Antibody changes against a bacterial HD-GYP domain protein

The target is a bacterial HD-GYP domain-containing protein, and the sequence shown may be just one domain of it. Its site spans helices and loops, mixing nonpolar side chains, exposed backbone and charges of both signs.

Target sequence: MALGDVYDALISRRVYKPPFSHRRAVEIIQEGRGGHFDPQVVDAFIACQEDLRQIALAHANHQDELEALEQTDDRRLTYSR

Starting antibody Fv, heavy and light chains: VH: EVQLVESGAEVKKPGASVKVSCKASGYTFTNYDMHWVRQAPGQRLEWMGWINPKNGNTKYSQKFQDRVTITRDTSASTAYMELSSLRSEDTAIYYCARPVGDPNDPAFLYRLYIFDYWGQGTLVTVSS VL: QSALTQPASVSGSPGQSITISCTGTSSDIGDDYYVSWFQQHPGKAPKLMLYDDDERPSGVSSRFSGSKSGNTASLTISGLQAEDEADYYCSSRALGRGAVFGGGTKLTVL

The predicted pose of the binder on its target:
């Protein structure tokens, strides 16, 4: 499965679960580096993650997806509540 | 039926090494990372590291990084954990464990550290 | 450094419901970090009872349910039975530290 498809799945609304933040989705992919994911593919994803975030923002269909994609650091603690 | 069968109990002296084996069956060995988790008497579970059996890559807990080596033999569907420079506080039951889920499911990616299959545990006793 | 905090023990009578709590920081538990629960009988390996906060693996009784609010996850066991007497551990992820486990809760069925 391509990492772009993985990223899209992580930041999309799931049945009974909110989407992961951009920061957490990147962490999950990094945690799979060397194990589930080829290191070189993860490194390429990390290098282009902002481009992927911008594409996802342009196509997000729900408010919680938009808010999660805007969380690239600790800002979720101040705006989502 | 997924099974993880570990090698037998070990008694070691301080300063020695121990190598525990974990033979997997009932699934494709190379499709799942294999984890090692230990539990000292009366203590909580403690994650030690994993190996990707397909390529041999490993990740170790910072606590064990200098003393642990995880390897595998794909033809035997067996993972190994070796702990060196043993001390009395290394007396524990050592478990191998496999993540839950289907590797083709995107949800698998946030479940890599959630274990639904465990070996029976290997008691390693370190005493002088 | 961060630890998941559980009560040392809980008890209940057959047929009752009990709840075991697991509290951490926002980087251990919270919206982005799912909690798992393991049951361990003496001399046995842990058994996964819940994952993703509230999902049951195949073969686990619906008497076991999970929830999470803020930085506290909860395991609820309804219709207590004698075989539920065991140690229960919560677990989550911490960045760079792999799986982090709680200190455990001994459940006694009286």
């Amino acid at each position: 499965m391509a990492l772009g498809d993985v990223y899209d799945a992580l930041i999309s609304r799931r049945v009974y679960k909110p989407p992961f933040s951009h920061r957490r989705a990147v962490e999950i992919i990094q945690e799979g580096r060397g194990g589930h994911f080829d290191p070189q593919v993860v490194d390429a994803f990390i290098a282009c993650q902002e481009d992927l975030r911008q594409i996802a923002l342009a196509h997000a269909n729900h408010q919680d997806e938009l808010e999660a994609l805007e969380q690239t650091d600790d800002r979720r603690l101040t705006y989502s509540r | 039926e997924v099974q993880l069968v570990e090698s037998g109990a070990e008694v070691k002296k301080p300063g020695a090494s121990v190598k525990v084996s974990c033979k997997a069956s009932g699934y494709t060995f190379t499709n799942y990372d294999m984890h090692w988790v230990r539990q000292a008497p009366g203590q909580r579970l403690e994650w030690m590291g994993w190996i990707n059996p397909k390529n041999g890559n490993t990740k170790y807990s910072q606590k064990f990084q200098d003393r642990v080596t995880i390897t595998r033999d794909t033809s035997a569907s067996t993972a190994y954990m070796e702990l060196s420079s043993l001390r009395s506080e290394d007396t524990a039951i050592y478990y191998c464990a496999r993540p839950v889920g289907d590797p083709n499911d995107p949800a698998f990616l946030y479940r890599l550290y959630i274990f639904d299959y465990w070996g029976q545990g290997t008691l390693v006793t370190v005493s002088s | 450094q961060s630890a998941l905090t559980q009560p040392a023990s809980v008890s209940g009578s057959p047929g009752q419901s009990i709840t075991i709590s697991c509290t951490g920081t926002s980087s251990d538990i919270g919206d982005d970090y799912y909690v798992s629960w393991f049951q361990q009988h003496p001399g046995k390996a842990p058994k996964l009872m819940l994952y993703d906060d509230d999902e049951r693996p195949s073969g686990v009784s619906s008497r076991f349910s999970g929830s999470k609010s803020g930085n506290t996850a909860s395991l609820t066991i309804s219709g207590l039975q004698a075989e539920d007497e065991a140690d229960y551990y919560c677990s989550s992820r911490a960045l760079g530290r792999g799986a982090v486990f709680g200190g455990g809760t001994k459940l006694t069925v009286l």

All structures and binding effects here come from computation, not measurement. Numbering runs sequentially along each chain rather than following an antibody scheme. Residues marked heavy or light are the antibody's; the rest are the target's. Each trial is compared with the template, the best design up to that point.

1. True or false: with heavy Leu112Phe + light Asp32Tyr, the antibody no longer binds as well as the template. Result: True, predicted binding is far weaker. In CDR-L1, light Asp32 hydrogen-bonds to target Ser21 and forms a salt bridge with Arg23, whereas heavy Leu112 only grazes Gly32. The variant cannot be placed reliably. Losing an acid beside arginines is a plausible cause, though the bulkier phenylalanine may contribute.

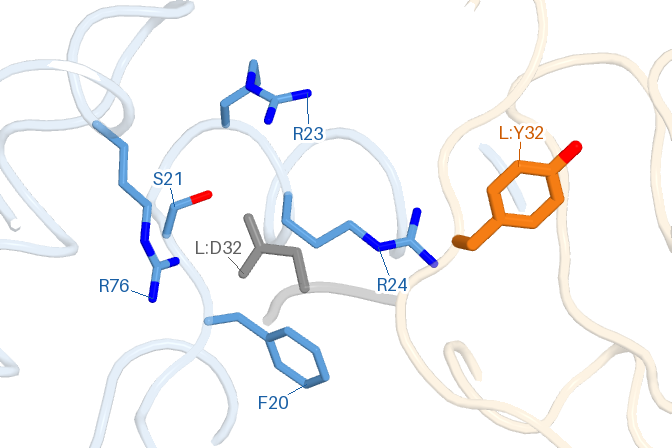
Light Asp32Tyr, overlaid on the earlier pose, near target Ser21, Arg23 and Arg24, with the old side chain gray, the new one orange and target residues blue. In every panel, a dashed line is a polar contact in that particular model; the text follows the consensus of the predictions, so the two can differ.

2. Does heavy Leu109Gly + light Asp52Asn weaken binding? Result: Yes, greatly, in the prediction. Heavy Leu109 in CDR-H3 rests against target Val6, His36 and Phe37, and light Asp52 brushes Lys17. No dependable pose emerges for the variant. Glycine probably leaves a nonpolar patch uncovered and makes the loop floppier, while asparagine removes a charge near the lysine.

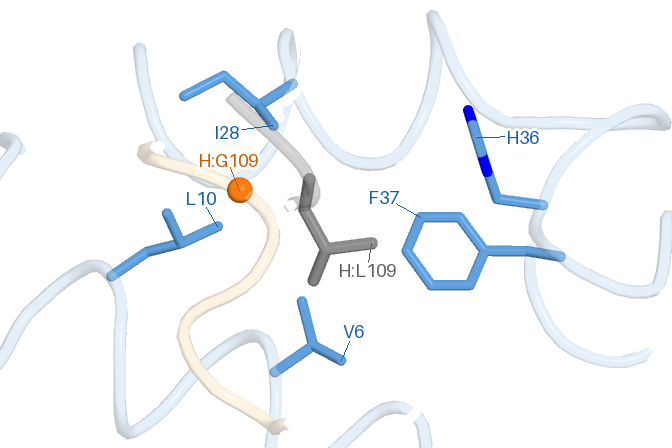
Heavy Leu109Gly with target Val6, His36 and Phe37.

3. With light Arg93Gln + Leu95Arg, is binding tightened or loosened? Result: Tightened, according to the model. In CDR-L3, light Arg93 pairs with target Glu31 but lies close to the like charge of Arg24; glutamine only skims them. Light Arg95 keeps the leucine's packing on Glu27 and adds salt bridges to Glu27 and Asp74, despite nearby Arg23 and Arg76. Heavy Lys59 and Tyr113 now engage Glu31. The positive charge seems better placed, and this pair enters the template.

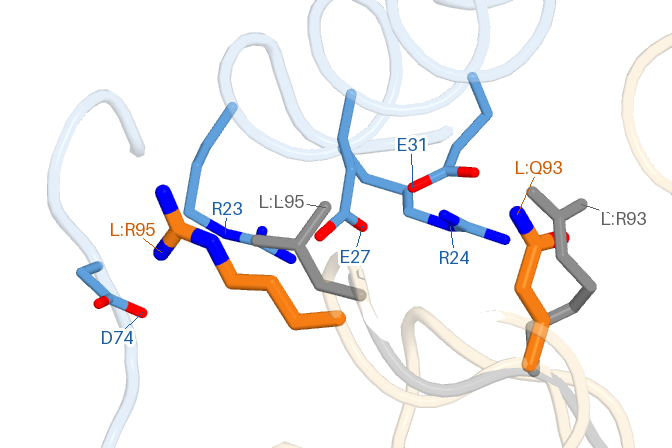
Light Arg93Gln + Leu95Arg with target Arg24, Glu27, Glu31 and Asp74.

4. True or false: with light Tyr33Thr + Gly96Lys, binding falls below the template's. Result: True, it is predicted to be weaker. Light Tyr33 hydrogen-bonds to target Arg23 and Glu27 and lies against Arg24. Threonine, apparently too short, makes no lasting contact. Light Lys96 merely brushes Glu31, offering little in return.

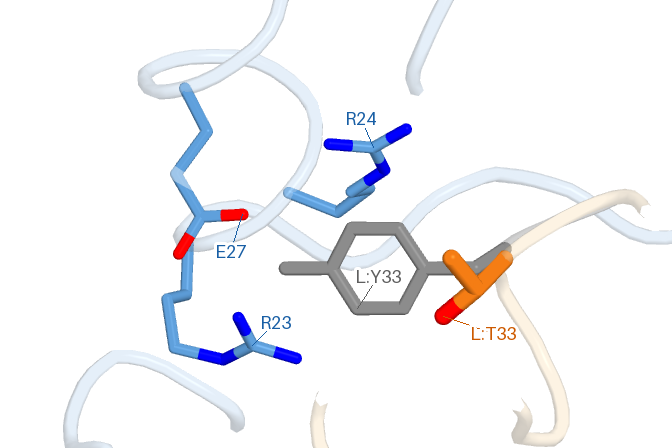
Light Tyr33Thr with target Arg23, Arg24 and Glu27.

5. Does light Tyr34Ile + Arg95Leu weaken binding? Result: Yes, the model says it does. Light Tyr34 hydrogen-bonds to target Arg14 and packs against Lys17 and Phe20, contacts that isoleucine loses. Light Leu95 still touches Glu27 but cannot form salt bridges. Either loss could explain the decline.

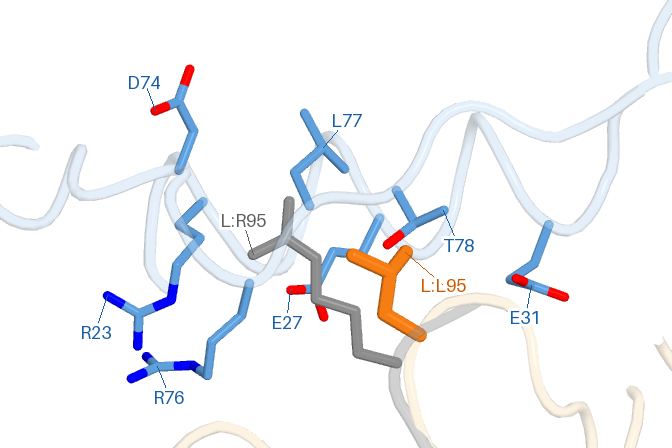
Light Arg95Leu with target Glu27, Glu31 and Asp74.

6. With heavy Asp33Tyr + Gly101Tyr and light Tyr34Ser + Gln93Leu, is binding tightened or loosened? Result: Loosened, going by the prediction. The pose shifts. Heavy Tyr33 gains packing on target Gly35 and a hydrogen bond to the His36 backbone, and light Leu93 leans on Arg24, while heavy position 101 stays out of contact. Light Ser34 loses the tyrosine's hold and heavy Leu109 leaves Val6, which may outweigh the gains.

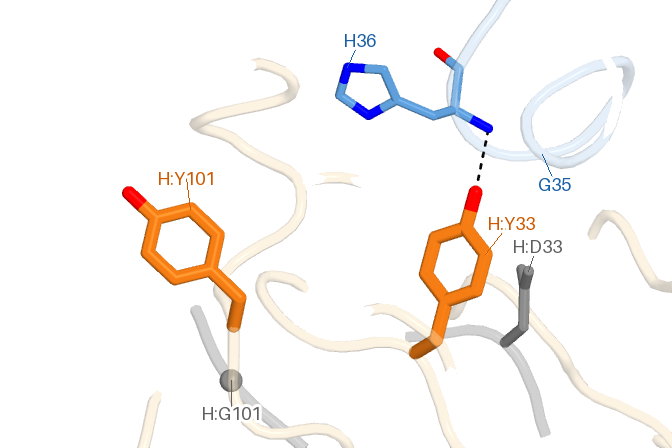
Heavy Asp33Tyr + Gly101Tyr with target Gly35 and His36.

7. True or false: with heavy Asp33Tyr and light Tyr33Phe + Tyr34Ser + Arg95Leu, the antibody binds less well than the template. Result: True, as modelled. In a shifted pose, light Phe33, lacking a hydroxyl, leaves target Arg23 and Glu27 for Lys17, Pro18 and Phe20. Light Ser34 only grazes Arg24, light Leu95 lies along the helix from Arg24 to Glu31, and heavy Tyr33 meets Gly35. The new packing apparently fails to repay the lost hydrogen bonds and salt bridges.

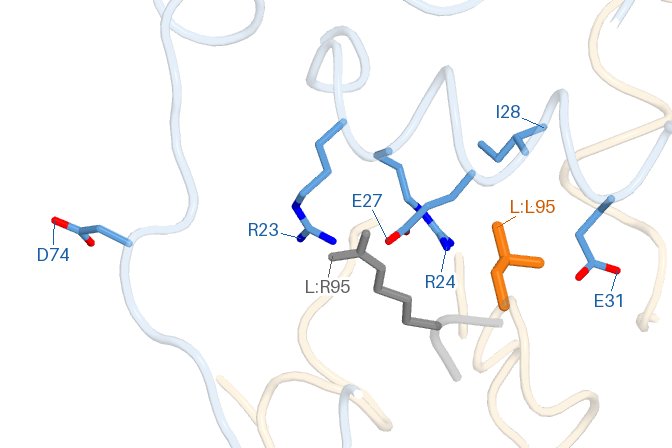
Light Arg95Leu with target Arg24, Glu27, Ile28 and Glu31.

8. Does light Tyr33Glu + Tyr34Asn weaken binding? Result: Yes, weaker binding is predicted. The variant has no trustworthy pose, so its contacts are unknown. Smaller polar side chains presumably cannot replace the rings that cover target Arg24, Lys17 and Phe20, and the new glutamate could repel Glu27.

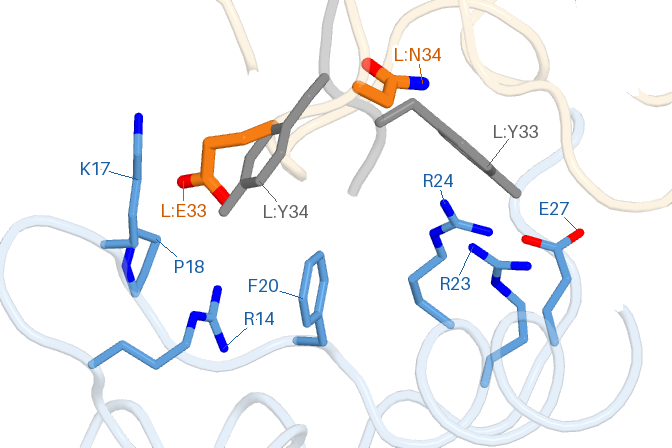
Light Tyr33Glu + Tyr34Asn, overlaid on the earlier pose, with target Lys17, Phe20, Arg24 and Glu27.

9. With light Tyr33Ile + Asp54Glu, is binding tightened or loosened? Result: Seemingly neither; the prediction is about level, and the template stays. Light Ile33 gives up the tyrosine's hydrogen bonds but still packs on target Arg24. Light Glu54 preserves the salt bridge to Lys17, while light Asp32 loses its bridge to Arg23 and gains packing on Phe20. The tyrosine's hydroxyl thus appears dispensable in this combination.

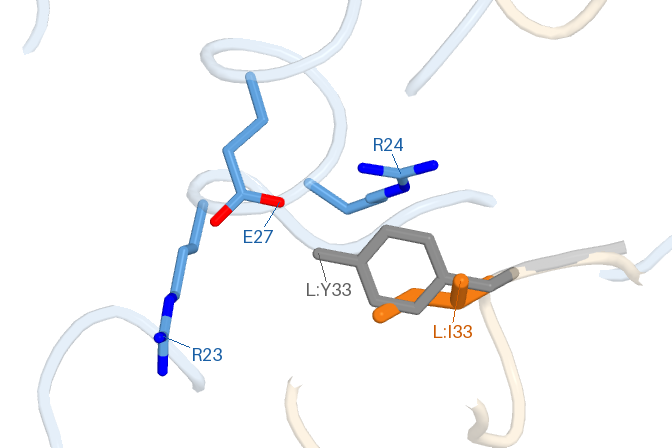
Light Tyr33Ile with target Arg23, Arg24 and Glu27.

10. True or false: with light Tyr33Trp + Arg95Ile, the antibody no longer matches the template. Result: True, computed binding is weaker. Light Trp33 packs against target Arg24 and Ile28 without the tyrosine's hydrogen bonds. Light Ile95 touches Glu27 and Glu31 with no charge to pair with them. Since trial 9 tolerates losing those hydrogen bonds, suspicion falls on the missing salt bridges, though tryptophan's bulk may also matter.

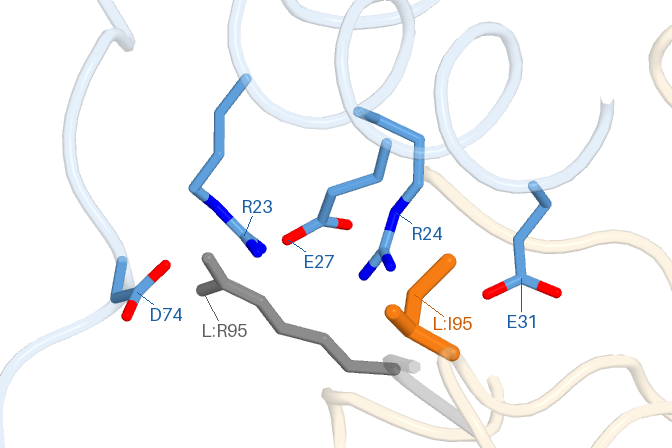
Light Arg95Ile with target Glu27, Glu31 and Asp74.

11. Does heavy Phe108Val + light Ser27Gly weaken binding? Result: No, predicted binding looks essentially unaffected, and the template is kept. Heavy Val108 packs on target His36 as the phenylalanine does, suggesting that a ring is optional here. Light Gly27 gives up only a glancing touch on Arg76.

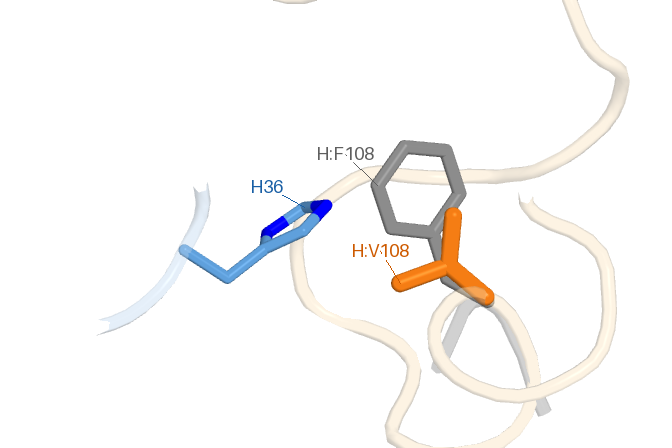
Heavy Phe108Val with target His36.

12. With heavy Pro103Gln + Tyr110Phe and light Ser26Asp + Tyr34Met, is binding tightened or loosened? Result: Neither, as far as the model can tell, so the template stands. Heavy Phe110 keeps target Leu10 and Phe20 but loses Ile28, and heavy Gln103 remains peripheral. Light Asp26 drops a hydrogen bond to the Arg75 backbone. Light Met34 retains only Phe20, a contact that isoleucine and serine miss. As the pose shifts, heavy Asp33 and Trp50 engage His36, perhaps offsetting the losses.

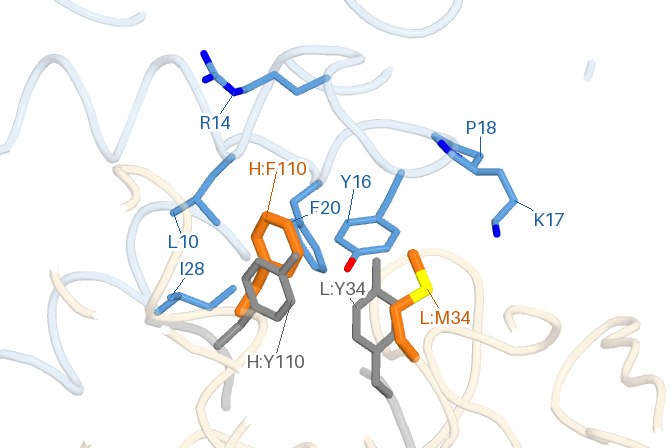
Heavy Tyr110Phe + light Tyr34Met with target Leu10, Arg14, Phe20 and Ile28.

13. True or false: with heavy Asn57Thr + light Arg97Tyr, binding falls short of the template's. Result: False; it is now predicted to be stronger, and the pair is carried forward. Heavy Thr57 in CDR-H2 loses the asparagine's hydrogen bond to the target Gly34 backbone, and neither residue at light position 97 makes steady contact. The pose shifts: heavy Trp50 leaves Gly34 and Gly35, light Asp31 meets Pro18, and light Gln93 hydrogen-bonds to Arg24. The changed residues' own contacts do not explain the gain.

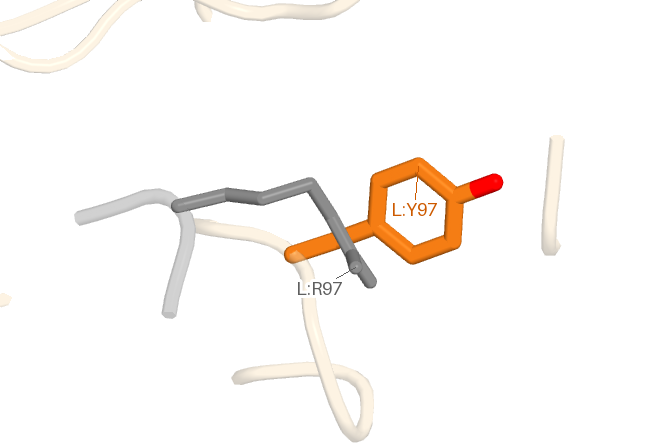
Light Arg97Tyr, with no target residue near enough to draw.

14. Does light Asp52Tyr + Asp54Thr weaken binding? Result: Yes, by a wide predicted margin. In CDR-L2, light Asp52 makes a backbone hydrogen bond to target Lys17, and light Asp54 a salt bridge. Tyrosine only packs against the lysine, and threonine loses touch. The pose moves, costing light Tyr34 its bond to Arg14 and heavy Tyr110 its contact with Ile28. Lys17 appears to need an acidic partner.

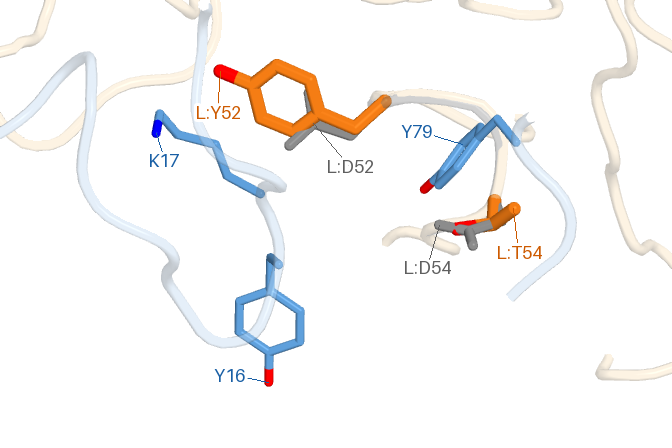
Light Asp52Tyr + Asp54Thr with target Tyr16, Lys17 and Tyr79, the old antibody overlaid on the new pose.

15. With heavy Trp50Asp + Ile114Val and light Asp32Glu + Tyr97Arg, is binding tightened or loosened? Result: Tightened, by the look of the prediction, and this variant becomes the template. Light Glu32 keeps the aspartate's bonds to target Ser21, Arg23 and Arg24, while its longer side chain adds packing on Phe20 and Ser21. The heavy positions have no steady contact before or after, and the restored light Arg97 skims Glu31. In the shifted pose, heavy Asn52 bonds to the Gly35 backbone and heavy Pro106 meets Ala9. Glutamate is a plausible contributor, but its effect is not isolated.

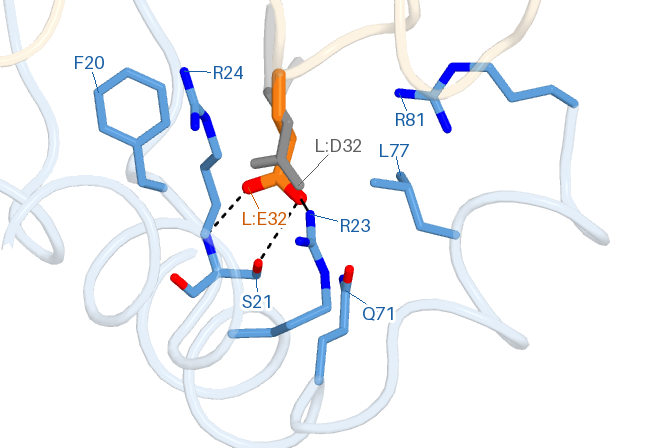
Light Asp32Glu with target Phe20, Ser21, Arg23 and Arg24.

16. True or false: with heavy Asp105Val + Tyr113His, the antibody binds less well than the template. Result: True, far less well in the model. Heavy Asp105 and Tyr113 only brush target Met1 and Glu31, respectively, and their replacements make no stable contact. Such small losses hardly explain the drop. The original residues may support the shape of CDR-H3, since heavy Tyr110 also slips off Ile28.

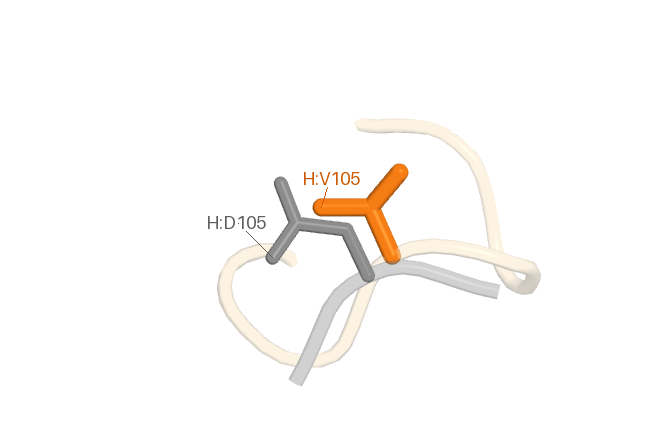
Heavy Asp105Val, with no target residue within drawing range.

17. Does heavy Asp105Leu + Pro106Arg with light Asp52Asn + Gly96Tyr weaken binding? Result: Yes, the predicted loss is large, and no reliable pose is found. Heavy Pro106 sits against target Met1 and Ala9, where a long, charged arginine probably fits poorly. Heavy Asp105 again turns nonpolar, light position 52 loses its charge near Lys17, and a ring replaces light Gly96 beside Glu31. Any of these could contribute.

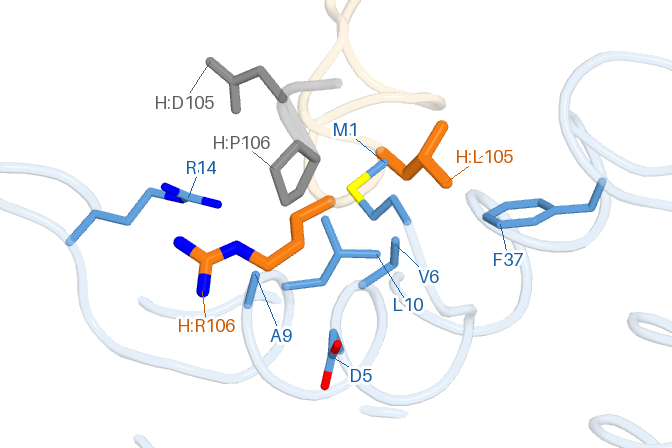
Heavy Asp105Leu + Pro106Arg, overlaid on the earlier pose, with target Met1, Ala9 and Arg14.

The best design overall comes from trial 15. It carries heavy Trp50Asp + Asn57Thr + Ile114Val and light Asp32Glu + Arg93Gln + Leu95Arg. It is predicted to bind far better than the starting antibody, with moderate confidence in its interface.

Final sequence: VH: EVQLVESGAEVKKPGASVKVSCKASGYTFTNYDMHWVRQAPGQRLEWMGDINPKNGTTKYSQKFQDRVTITRDTSASTAYMELSSLRSEDTAIYYCARPVGDPNDPAFLYRLYVFDYWGQGTLVTVSS VL: QSALTQPASVSGSPGQSITISCTGTSSDIGDEYYVSWFQQHPGKAPKLMLYDDDERPSGVSSRFSGSKSGNTASLTISGLQAEDEADYYCSSQARGRGAVFGGGTKLTVL

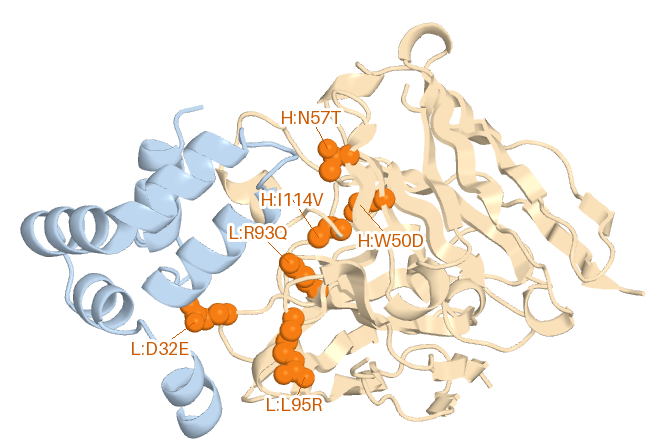
The whole final complex, with the target pale blue, the antibody pale orange and side chains that differ from the start as orange spheres.

What does this target want from a binder? The predictions favor nonpolar packing from CDR-H3: heavy Pro106 on target Met1 and Ala9, heavy Leu109 on Val6, His36 and Phe37, and a ring at heavy position 110 on Leu10 and Phe20. Phenylalanine or valine serves at heavy position 108. Heavy Asn52 and Asn55 supply hydrogen bonds to the backbone of Gly35 and Gly34.

On the light chain, they favor an acid at position 32 facing target Ser21 and Arg23, and acids at 52 and 54 near Lys17. Light positions 33 and 34 suit side chains that cover Arg24 and Phe20: the tyrosines do so, and isoleucine and methionine, respectively, are tolerated in the combinations tried. Light Gln93 with Arg95 is favored, although in the final pose the glutamine bonds to Glu31 and the arginine's salt bridges are no longer evident.

The predictions discourage removing those light-chain acids, putting small polar residues in place of the CDR-L1 tyrosines, stripping the heavy Leu109 side chain, or disturbing heavy Asp105, Pro106 and Tyr113. Because every trial combines changes, these preferences for individual positions remain inferences.